The target was coenzyme PQQ synthesis protein D (PqqD) from Intrasporangiaceae.

Target sequence: MTVYRIPKGVAFVVPDGEPDPPGVVFLMHVPDGLPQVLQNSAAWIWLSAVEGEPDVADAVAHLVGRAKHEVAADVEVFLADLVGRGLLEEEPSVP

Starting nanobody, numbered sequentially along the chain: QVQLVESGGGLVQPGRSLRLSCAASGYTVSSRYMAWYRQAPGKQRELVASIYSSGSTNYADSVKGRFTISRDNGKNTVYLQMNSLKPEDTAVYYCNVLFGGYWGQGTQVTVSS

Modelled complex:
Amino acid sequence: MTVYRIPKGVAFVVPDGEPDPPGVVFLMHVPDGLPQVLQNSAAWIWLSAVEGEPDVADAVAHLVGRAKHEVAADVEVFLADLVGRGLLEEEPSVP
Amino acid sequence: QVQLVESGGGLVQPGRSLRLSCAASGYTVSSRYMAWYRQAPGKQRELVASIYSSGSTNYADSVKGRFTISRDNGKNTVYLQMNSLKPEDTAVYYCNVLFGGYWGQGTQVTVSS
């Protein structure tokens, strides 16, 4: 099980009035990164990961109304992309 | 480099149909998540339809039963078939890959009598 956290130097904002779970998250590398917006499935993937969800793909599948196997490959690709861009951090395999 | 080119927008009367296309280069659409978003003047951009690598699809409630997202494996192209168009469907439509990583320029759809 991979555990994620918010990297140091990354700030996020959820706009006022968003539902639970939020459908929009703004991210940036402080102080000089450009703001990036995550919407819908992207927001759910990032938020699930940083909140410590044990199975991000399953949680996101639930939110989009699909079986896990229908979305898991895309979720895993996006999680790897977020890590590669420094917007998400994998914790060491032994927490 | 990834490029996405939307086409197929136009001015149509209510009840008519349009098919939007998103031609991708530098990116293989058949193996990846793709989405259509739209943005009306003065409103936030909203998700319209998405298609997962598995082929599974999701739709906004406002378009369910009227819009269909699909792919053409041979042309590296994603489509949005829009039937029974309503004035509230008026917007710039954008295709999107990598959950917001790349966006096209958009194509205008205007539904008006």

All structures and changes in binding described here were predicted by computation, and none was measured in an experiment.

## Positions 32 and 52

The first variant put tyrosine in place of the nanobody's Arg32, in CDR1, and phenylalanine in place of Tyr52, in CDR2. Arg32 had only grazed the target's Asp74, while Tyr52 had hydrogen-bonded to Ser41 and lain against Val71 and Asp74. The pair was predicted to improve binding and became the best design so far. Tyr32 rested on the target's Val77, and Phe52 gave up the hydrogen bond but reached Val64. Both rings plausibly suited these nonpolar valines, though their contributions could not be separated here.

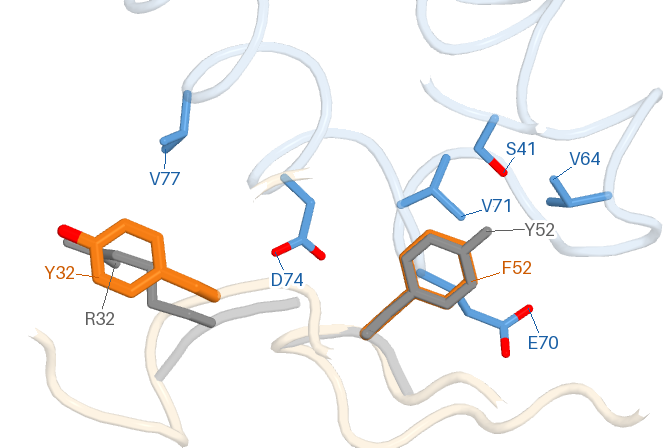
Tyrosine in place of Arg32 and phenylalanine in place of Tyr52 near Val64, Val71, Asp74 and Val77, with old side chains gray, new ones orange and target residues blue. Only one of the repeated predictions is pictured each time, with dashes for its possible hydrogen bonds; some don't hold up in repeat predictions, and the text doesn't count them.

## Position 32

Arginine went back in place of Tyr32, which had covered the target's Val77. This was predicted to impair binding greatly, so the tyrosine stayed. Arg32 again only skimmed Asp74, and a new contact between framework Tyr37 and the target's Gln39 did not compensate. A ring against the valine apparently offered more than a flexible positive charge near the aspartate.

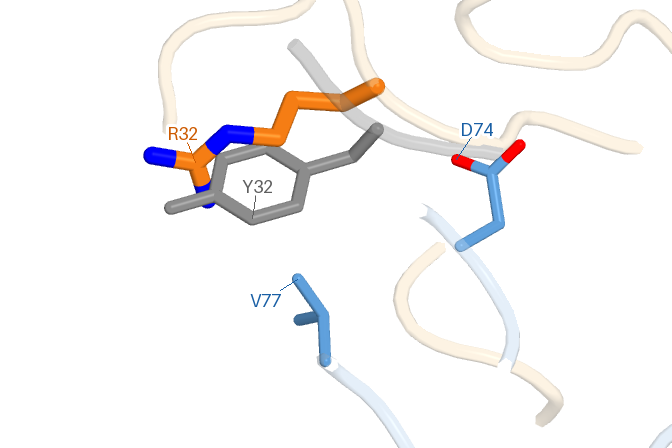
Arginine in place of Tyr32, with the target's Asp74 and Val77.

## Positions 52 and 58

In CDR2, tyrosine was put in place of Phe52 and arginine in place of Asn58. Phe52 had touched the target's Val64, Val71 and Asp74, and Asn58 had hydrogen-bonded to Arg66 and the backbone of Val64. A large impairment of binding was predicted, and the variant was dropped. It could not be placed reliably on the target. Repulsion between Arg58 and the target's Arg66 was one possible cause.

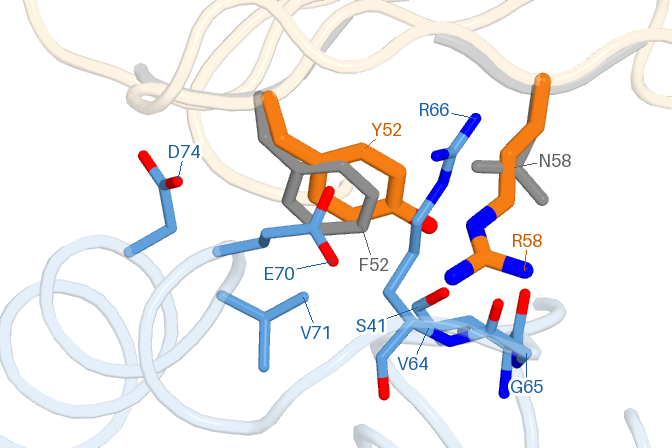
Tyrosine in place of Phe52 and arginine in place of Asn58, overlaid on the earlier design's pose near the target's Val64, Arg66 and Val71.

## Position 98

Isoleucine was tried in place of Leu98, a CDR3 residue in slight contact with the target's Val77 and Phe78. The substitution was predicted to impair binding severely and was not kept. No dependable arrangement of the complex emerged, a result that leucine's faint contacts did not explain.

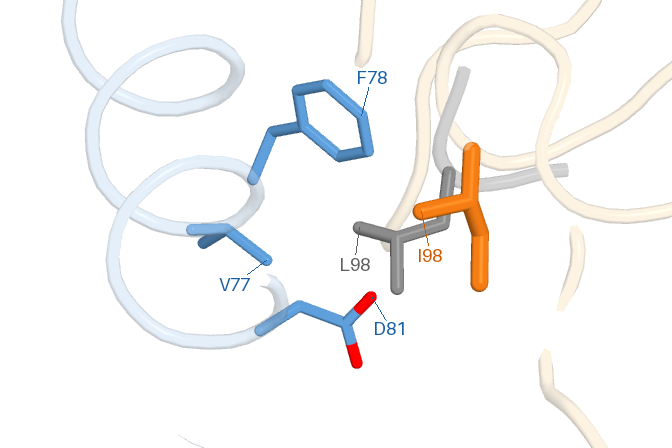
Isoleucine in place of Leu98, with the target's Val77, Phe78 and Asp81.

## Positions 52 and 98

This variant had tyrosine in place of Phe52, which had lain against the target's Val64, Val71 and Asp74, and histidine in place of Leu98, which had brushed Val77 and Phe78. It was predicted to impair binding and was set aside. His98 pressed against Val77, Phe78 and Asp81, hydrogen-bonding to the last, while Tyr52 regained its bond to Ser41 and lost Val64. Nonpolar contact may have mattered more than the added hydrogen bonds, but neither substitution was isolated.

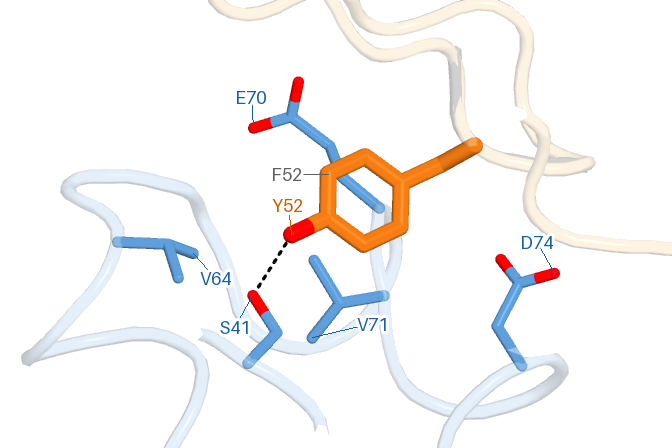
Tyrosine in place of Phe52, with the target's Ser41, Val64, Val71 and Asp74.

## Positions 31 and 99

Asparagine in place of Ser31 was combined with leucine in place of Phe99. Ser31, in CDR1, had scarcely met the target's Asp74, whereas Phe99, in CDR3, had nestled among Ser41, Ala42, Ile45, Asp74 and Phe78. Together they were predicted to impair binding sharply, and both were discarded. The position of the nanobody became uncertain. Phe99 was the likelier loss, given its extensive contact.

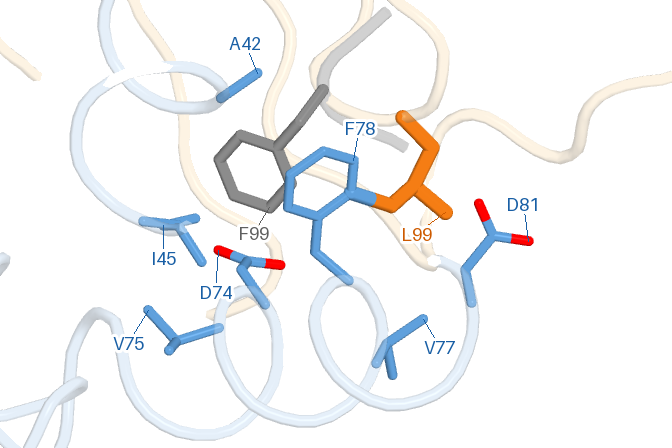
Leucine in place of Phe99, with the target's Ala42, Ile45, Asp74 and Phe78.

## Position 33

Methionine was put in place of Tyr33, a CDR1 residue that had leaned on the target's Asp74 and hydrogen-bonded to it through the backbone. The prediction was a large impairment of binding, so Tyr33 remained. No trustworthy complex was obtained. Methionine could offer the same backbone bond, which suggested that the flat, rigid side chain mattered too.

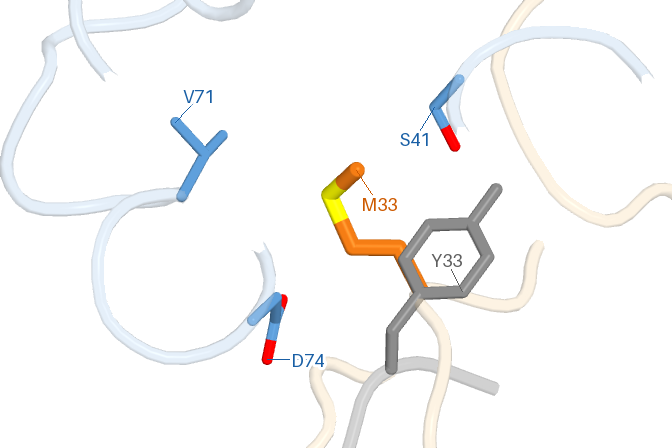
Methionine in place of Tyr33, with the target's Ser41, Val71 and Asp74.

## Position 31

The next variant carried leucine in place of Ser31, which had lain at the fringe of the target's Asp74. It was predicted to leave binding essentially unchanged, and serine was retained. Leu31 made the same glancing contact, and the nanobody's Tyr37 met the target's Gln39. Position 31 probably sat too far out for a larger side chain to help.

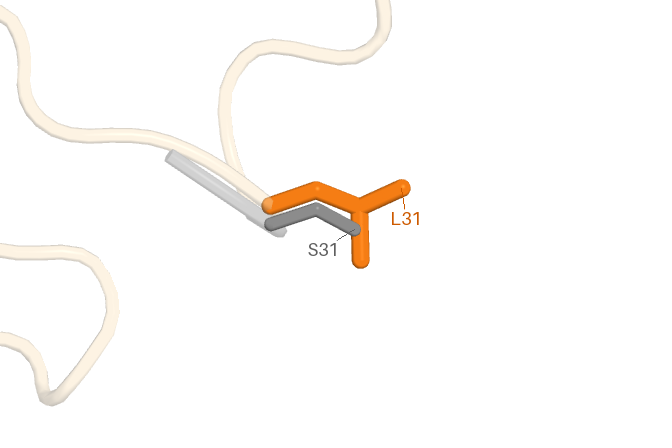
Leucine in place of Ser31, with no target residue close enough to be drawn.

## Position 54

Glycine went in place of Ser54, a CDR2 residue that had rested against the target's Glu70 and hydrogen-bonded to its backbone. Binding was predicted to be greatly impaired, and the serine stayed. The variant found no convincing position on the target. Glycine removed the hydroxyl and may also have loosened the loop.

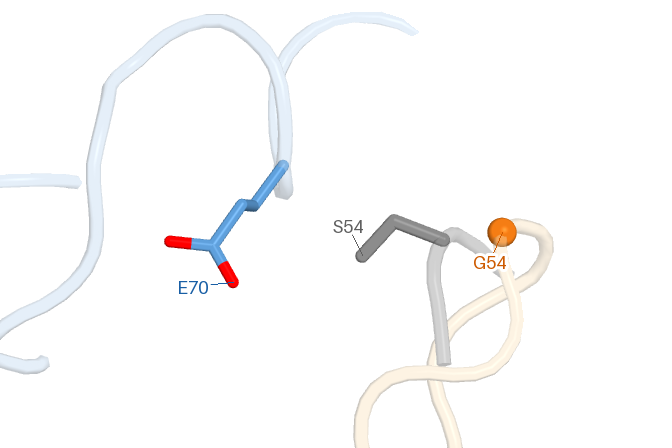
Glycine in place of Ser54, with the target's Glu70.

## Positions 52 and 56

Tryptophan in place of Phe52 came with glutamate in place of Ser56, also in CDR2. Phe52 had contacted the target's Val64, Val71 and Asp74, while Ser56 had sat against Arg66 and Glu70, hydrogen-bonding to the latter. The combination was predicted to impair binding and was not adopted. Trp52 kept the phenylalanine's partners, and framework Tyr37 reached the target's Gln39. Glu56 formed a salt bridge with Arg66 but brought its negative charge close to Glu70, which may have cost more than the bridge gained.

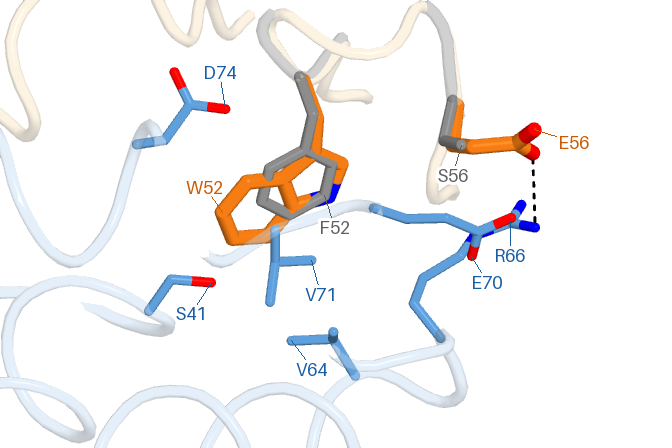
Tryptophan in place of Phe52 and glutamate in place of Ser56, with the target's Val64, Arg66, Glu70 and Val71.

## Positions 56 and 98

Here asparagine stood in place of Ser56, and phenylalanine in place of Leu98. The serine had touched the target's Arg66 and bonded to Glu70, and the leucine had lightly met Val77 and Phe78. The pair was predicted to impair binding heavily and was dropped. No reliable binding geometry was found. Both side chains were larger, so either might have crowded the interface.

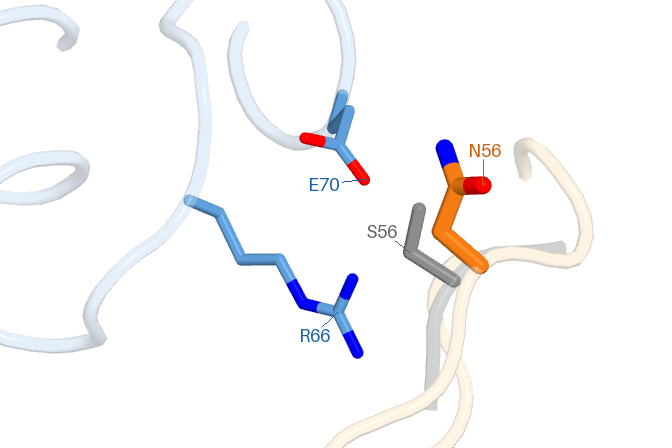
Asparagine in place of Ser56, with the target's Arg66 and Glu70.

## Position 99

Leucine in place of Phe99 was now tried alone, removing the ring that had sat among the target's Ser41, Ala42, Ile45, Asp74 and Phe78. It was predicted to impair binding severely, and Phe99 was kept. The complex was again unresolved, so the earlier result had not required Asn31. Leucine, though hydrophobic, probably could not fill the space between these helical residues as the ring did.

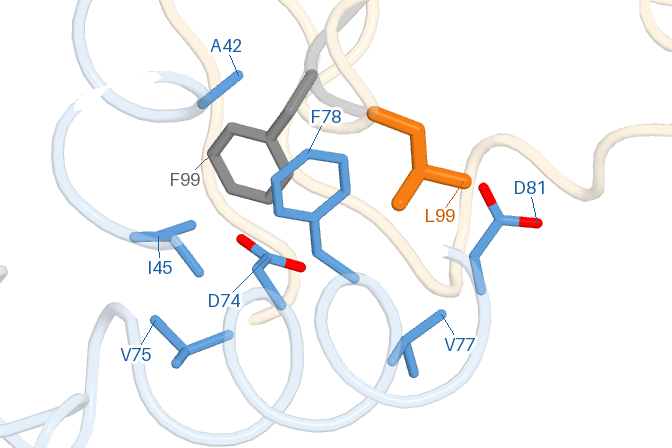
Leucine in place of Phe99, with the target's Ala42, Ile45, Asp74 and Phe78.

## Position 52

Tryptophan was put in place of Phe52, the ring lying on the target's Val64, Val71 and Asp74. This was predicted to improve binding, and the variant became the best design so far. Trp52 touched the same residues, probably covering the valines more fully, and the nanobody's Tyr37 gained contact with the target's Gln39. The result also pointed to Glu56 as the liability in the earlier pairing.

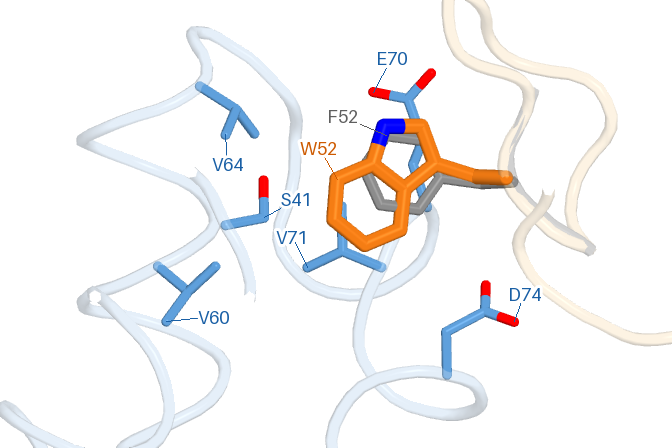
Tryptophan in place of Phe52, with the target's Val60, Val64, Val71 and Asp74.

## Positions 33 and 53

Threonine in place of Tyr33 accompanied aspartate in place of Ser53, in CDR2. Both old residues had made backbone hydrogen bonds to the target's Asp74, with Tyr33 also leaning on it and Ser53 bonding through its side chain. A large impairment of binding was predicted, and neither substitution survived. The variant could not be positioned with confidence. Loss of the ring, repulsion between Asp53 and the target's Asp74, or both could have been responsible.

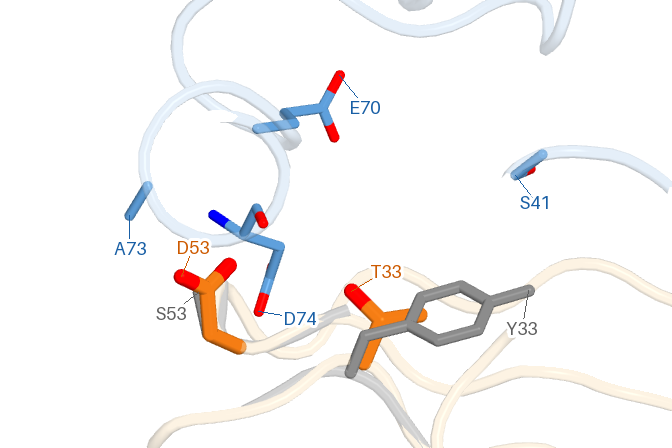
Threonine in place of Tyr33 and aspartate in place of Ser53, overlaid on the earlier design's pose near the target's Ser41, Glu70 and Asp74.

## Positions 32 and 33

This variant had tryptophan in place of Tyr32, which had rested on the target's Val77, and arginine in place of Tyr33, which had held Asp74. It was predicted to impair binding greatly, so both tyrosines remained. No credible complex formed in the model. Any attraction between Arg33 and the aspartate seemed insufficient, although the bulkier Trp32 might also have interfered.

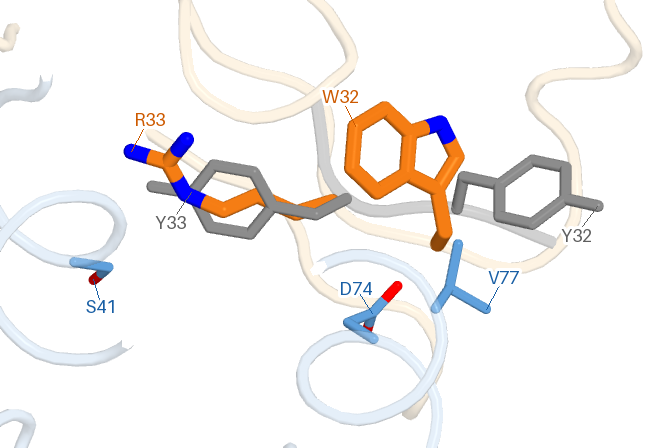
Tryptophan in place of Tyr32 and arginine in place of Tyr33, overlaid on the earlier design's pose near the target's Asp74 and Val77.

## Position 53

Asparagine went in place of Ser53, whose backbone and hydroxyl had both bonded to the target's Asp74. Binding was predicted to be sharply impaired, and the serine was retained. Asn53 kept only the backbone bond, and the nanobody's Tyr37 lost touch with the target's Gln39. The longer amide apparently could not reproduce the geometry of a short hydroxyl donating to the carboxylate.

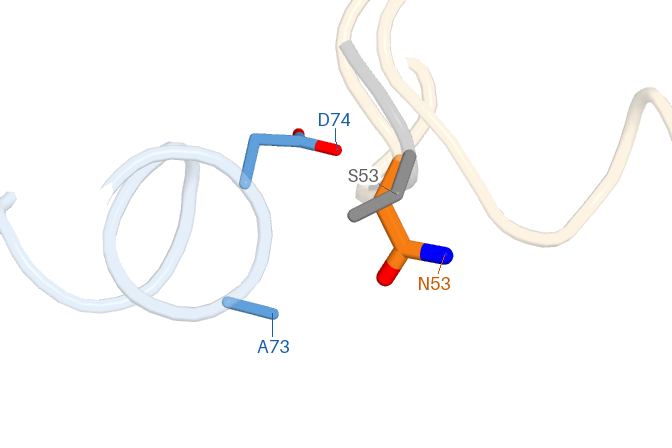
Asparagine in place of Ser53, with the target's Ala73 and Asp74.

## Positions 32 and 98

Lysine was put in place of Tyr32, the partner of the target's Val77, and valine in place of Leu98, which in the best design so far lay against Asp81. These were predicted to impair binding severely and were discarded. Lys32 made no lasting contact, and Val98 only grazed the target's Ala42. The nanobody's Tyr33 shifted toward Ser41 and lost its backbone bond to Asp74, while framework Arg45 lost its own to Gln39. The whole interface seemed to have slipped, though either substitution could have caused this.

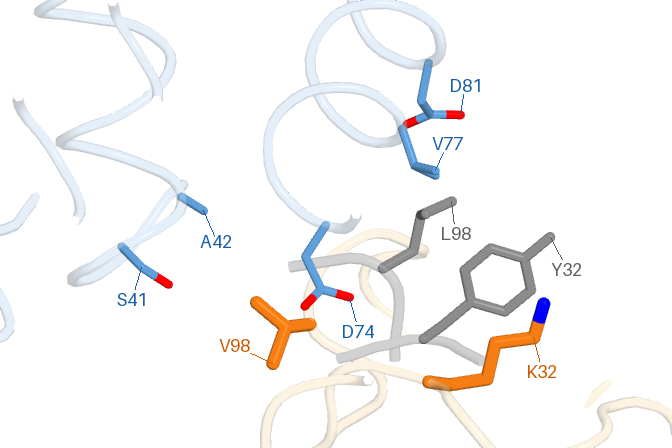
Lysine in place of Tyr32 and valine in place of Leu98, with the target's Ala42, Asp74, Val77 and Asp81.

## Position 33

Valine was tried in place of Tyr33, whose ring and backbone had engaged the target's Asp74. The substitution was predicted to impair binding heavily and was not kept. As with methionine, the nanobody's placement was left in doubt, suggesting that a hydrophobic side chain alone could not stand in for tyrosine.

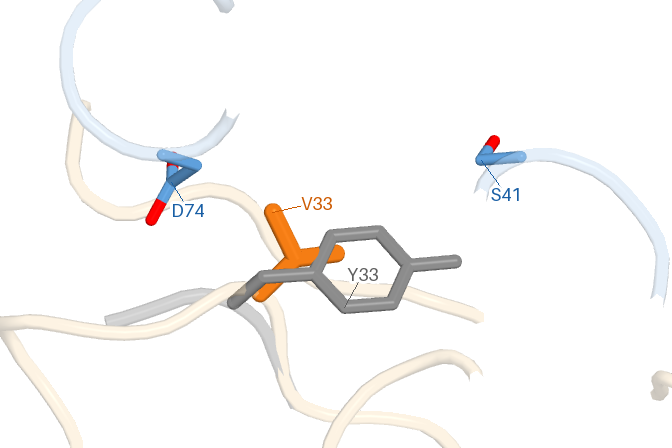
Valine in place of Tyr33, overlaid on the earlier design's pose near the target's Ser41 and Asp74.

## Positions 57 and 98

Isoleucine in place of Thr57 was paired with glycine in place of Leu98. Thr57, in CDR2, had bonded through its backbone to the target's Arg66, and Leu98 had touched Asp81. Little change in binding was predicted, and the best design so far stood. Ile57 preserved the backbone bond, which plausibly explained its tolerance, and Gly98 just reached Phe78. The nanobody's Tyr32 lost Val77 and Tyr37 lost its hydrogen bond to Asn40; the contacts did not explain why this cost so little.

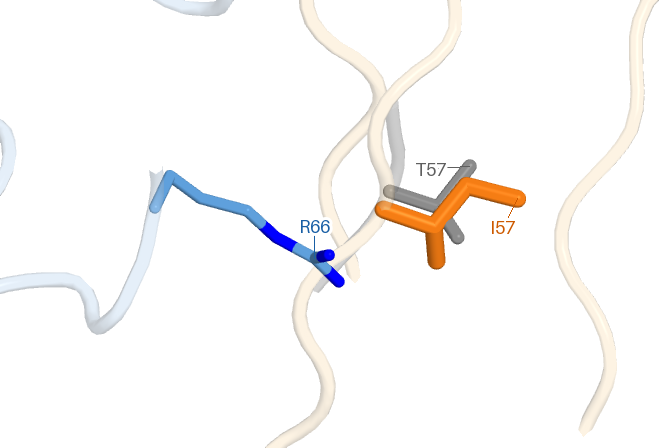
Isoleucine in place of Thr57, with the target's Arg66.

## What the predictions favored

The best design overall had tyrosine in place of Arg32 and tryptophan in place of Tyr52. It was predicted to bind far better than the starting nanobody, with moderate confidence in the modelled interface.

Final sequence: QVQLVESGGGLVQPGRSLRLSCAASGYTVSSYYMAWYRQAPGKQRELVASIWSSGSTNYADSVKGRFTISRDNGKNTVYLQMNSLKPEDTAVYYCNVLFGGYWGQGTQVTVSS

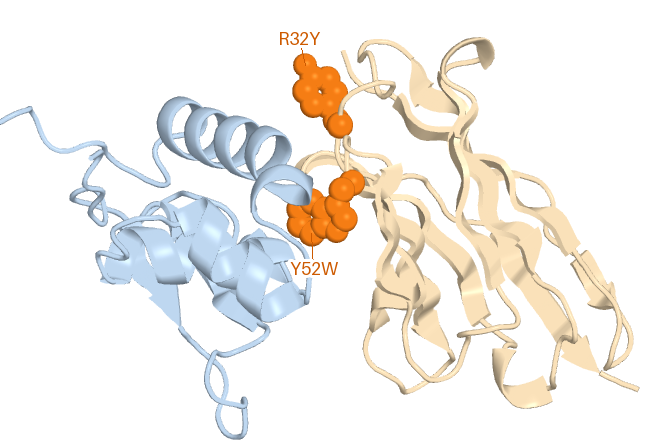
The final complex, with the target pale blue, the nanobody pale orange and the side chains that differ from the start as orange spheres.

The predictions favored aromatic side chains against the target's helices: Trp52 on Val64 and Val71, Tyr32 on Val77, Tyr33 on Asp74, and Phe99 beside Ile45 and Phe78. Along the acidic surface they favored small hydrogen-bonding residues, with Ser53 at Asp74 and Ser54 and Ser56 at Glu70. The nanobody's Asn58 and framework Tyr37, Arg45 and Leu47 also met the target, but were never varied alone.

Positions 31 and 57 appeared tolerant. Position 98 was harder to read, since glycine was accepted in one pairing while isoleucine alone was not, leaving leucine the safest choice. The predictions argued against nonaromatic residues at 32, 33 and 99, against enlarging Ser53 or trimming Ser54, and against a negative charge beside the target's Glu70, even one that gained a salt bridge.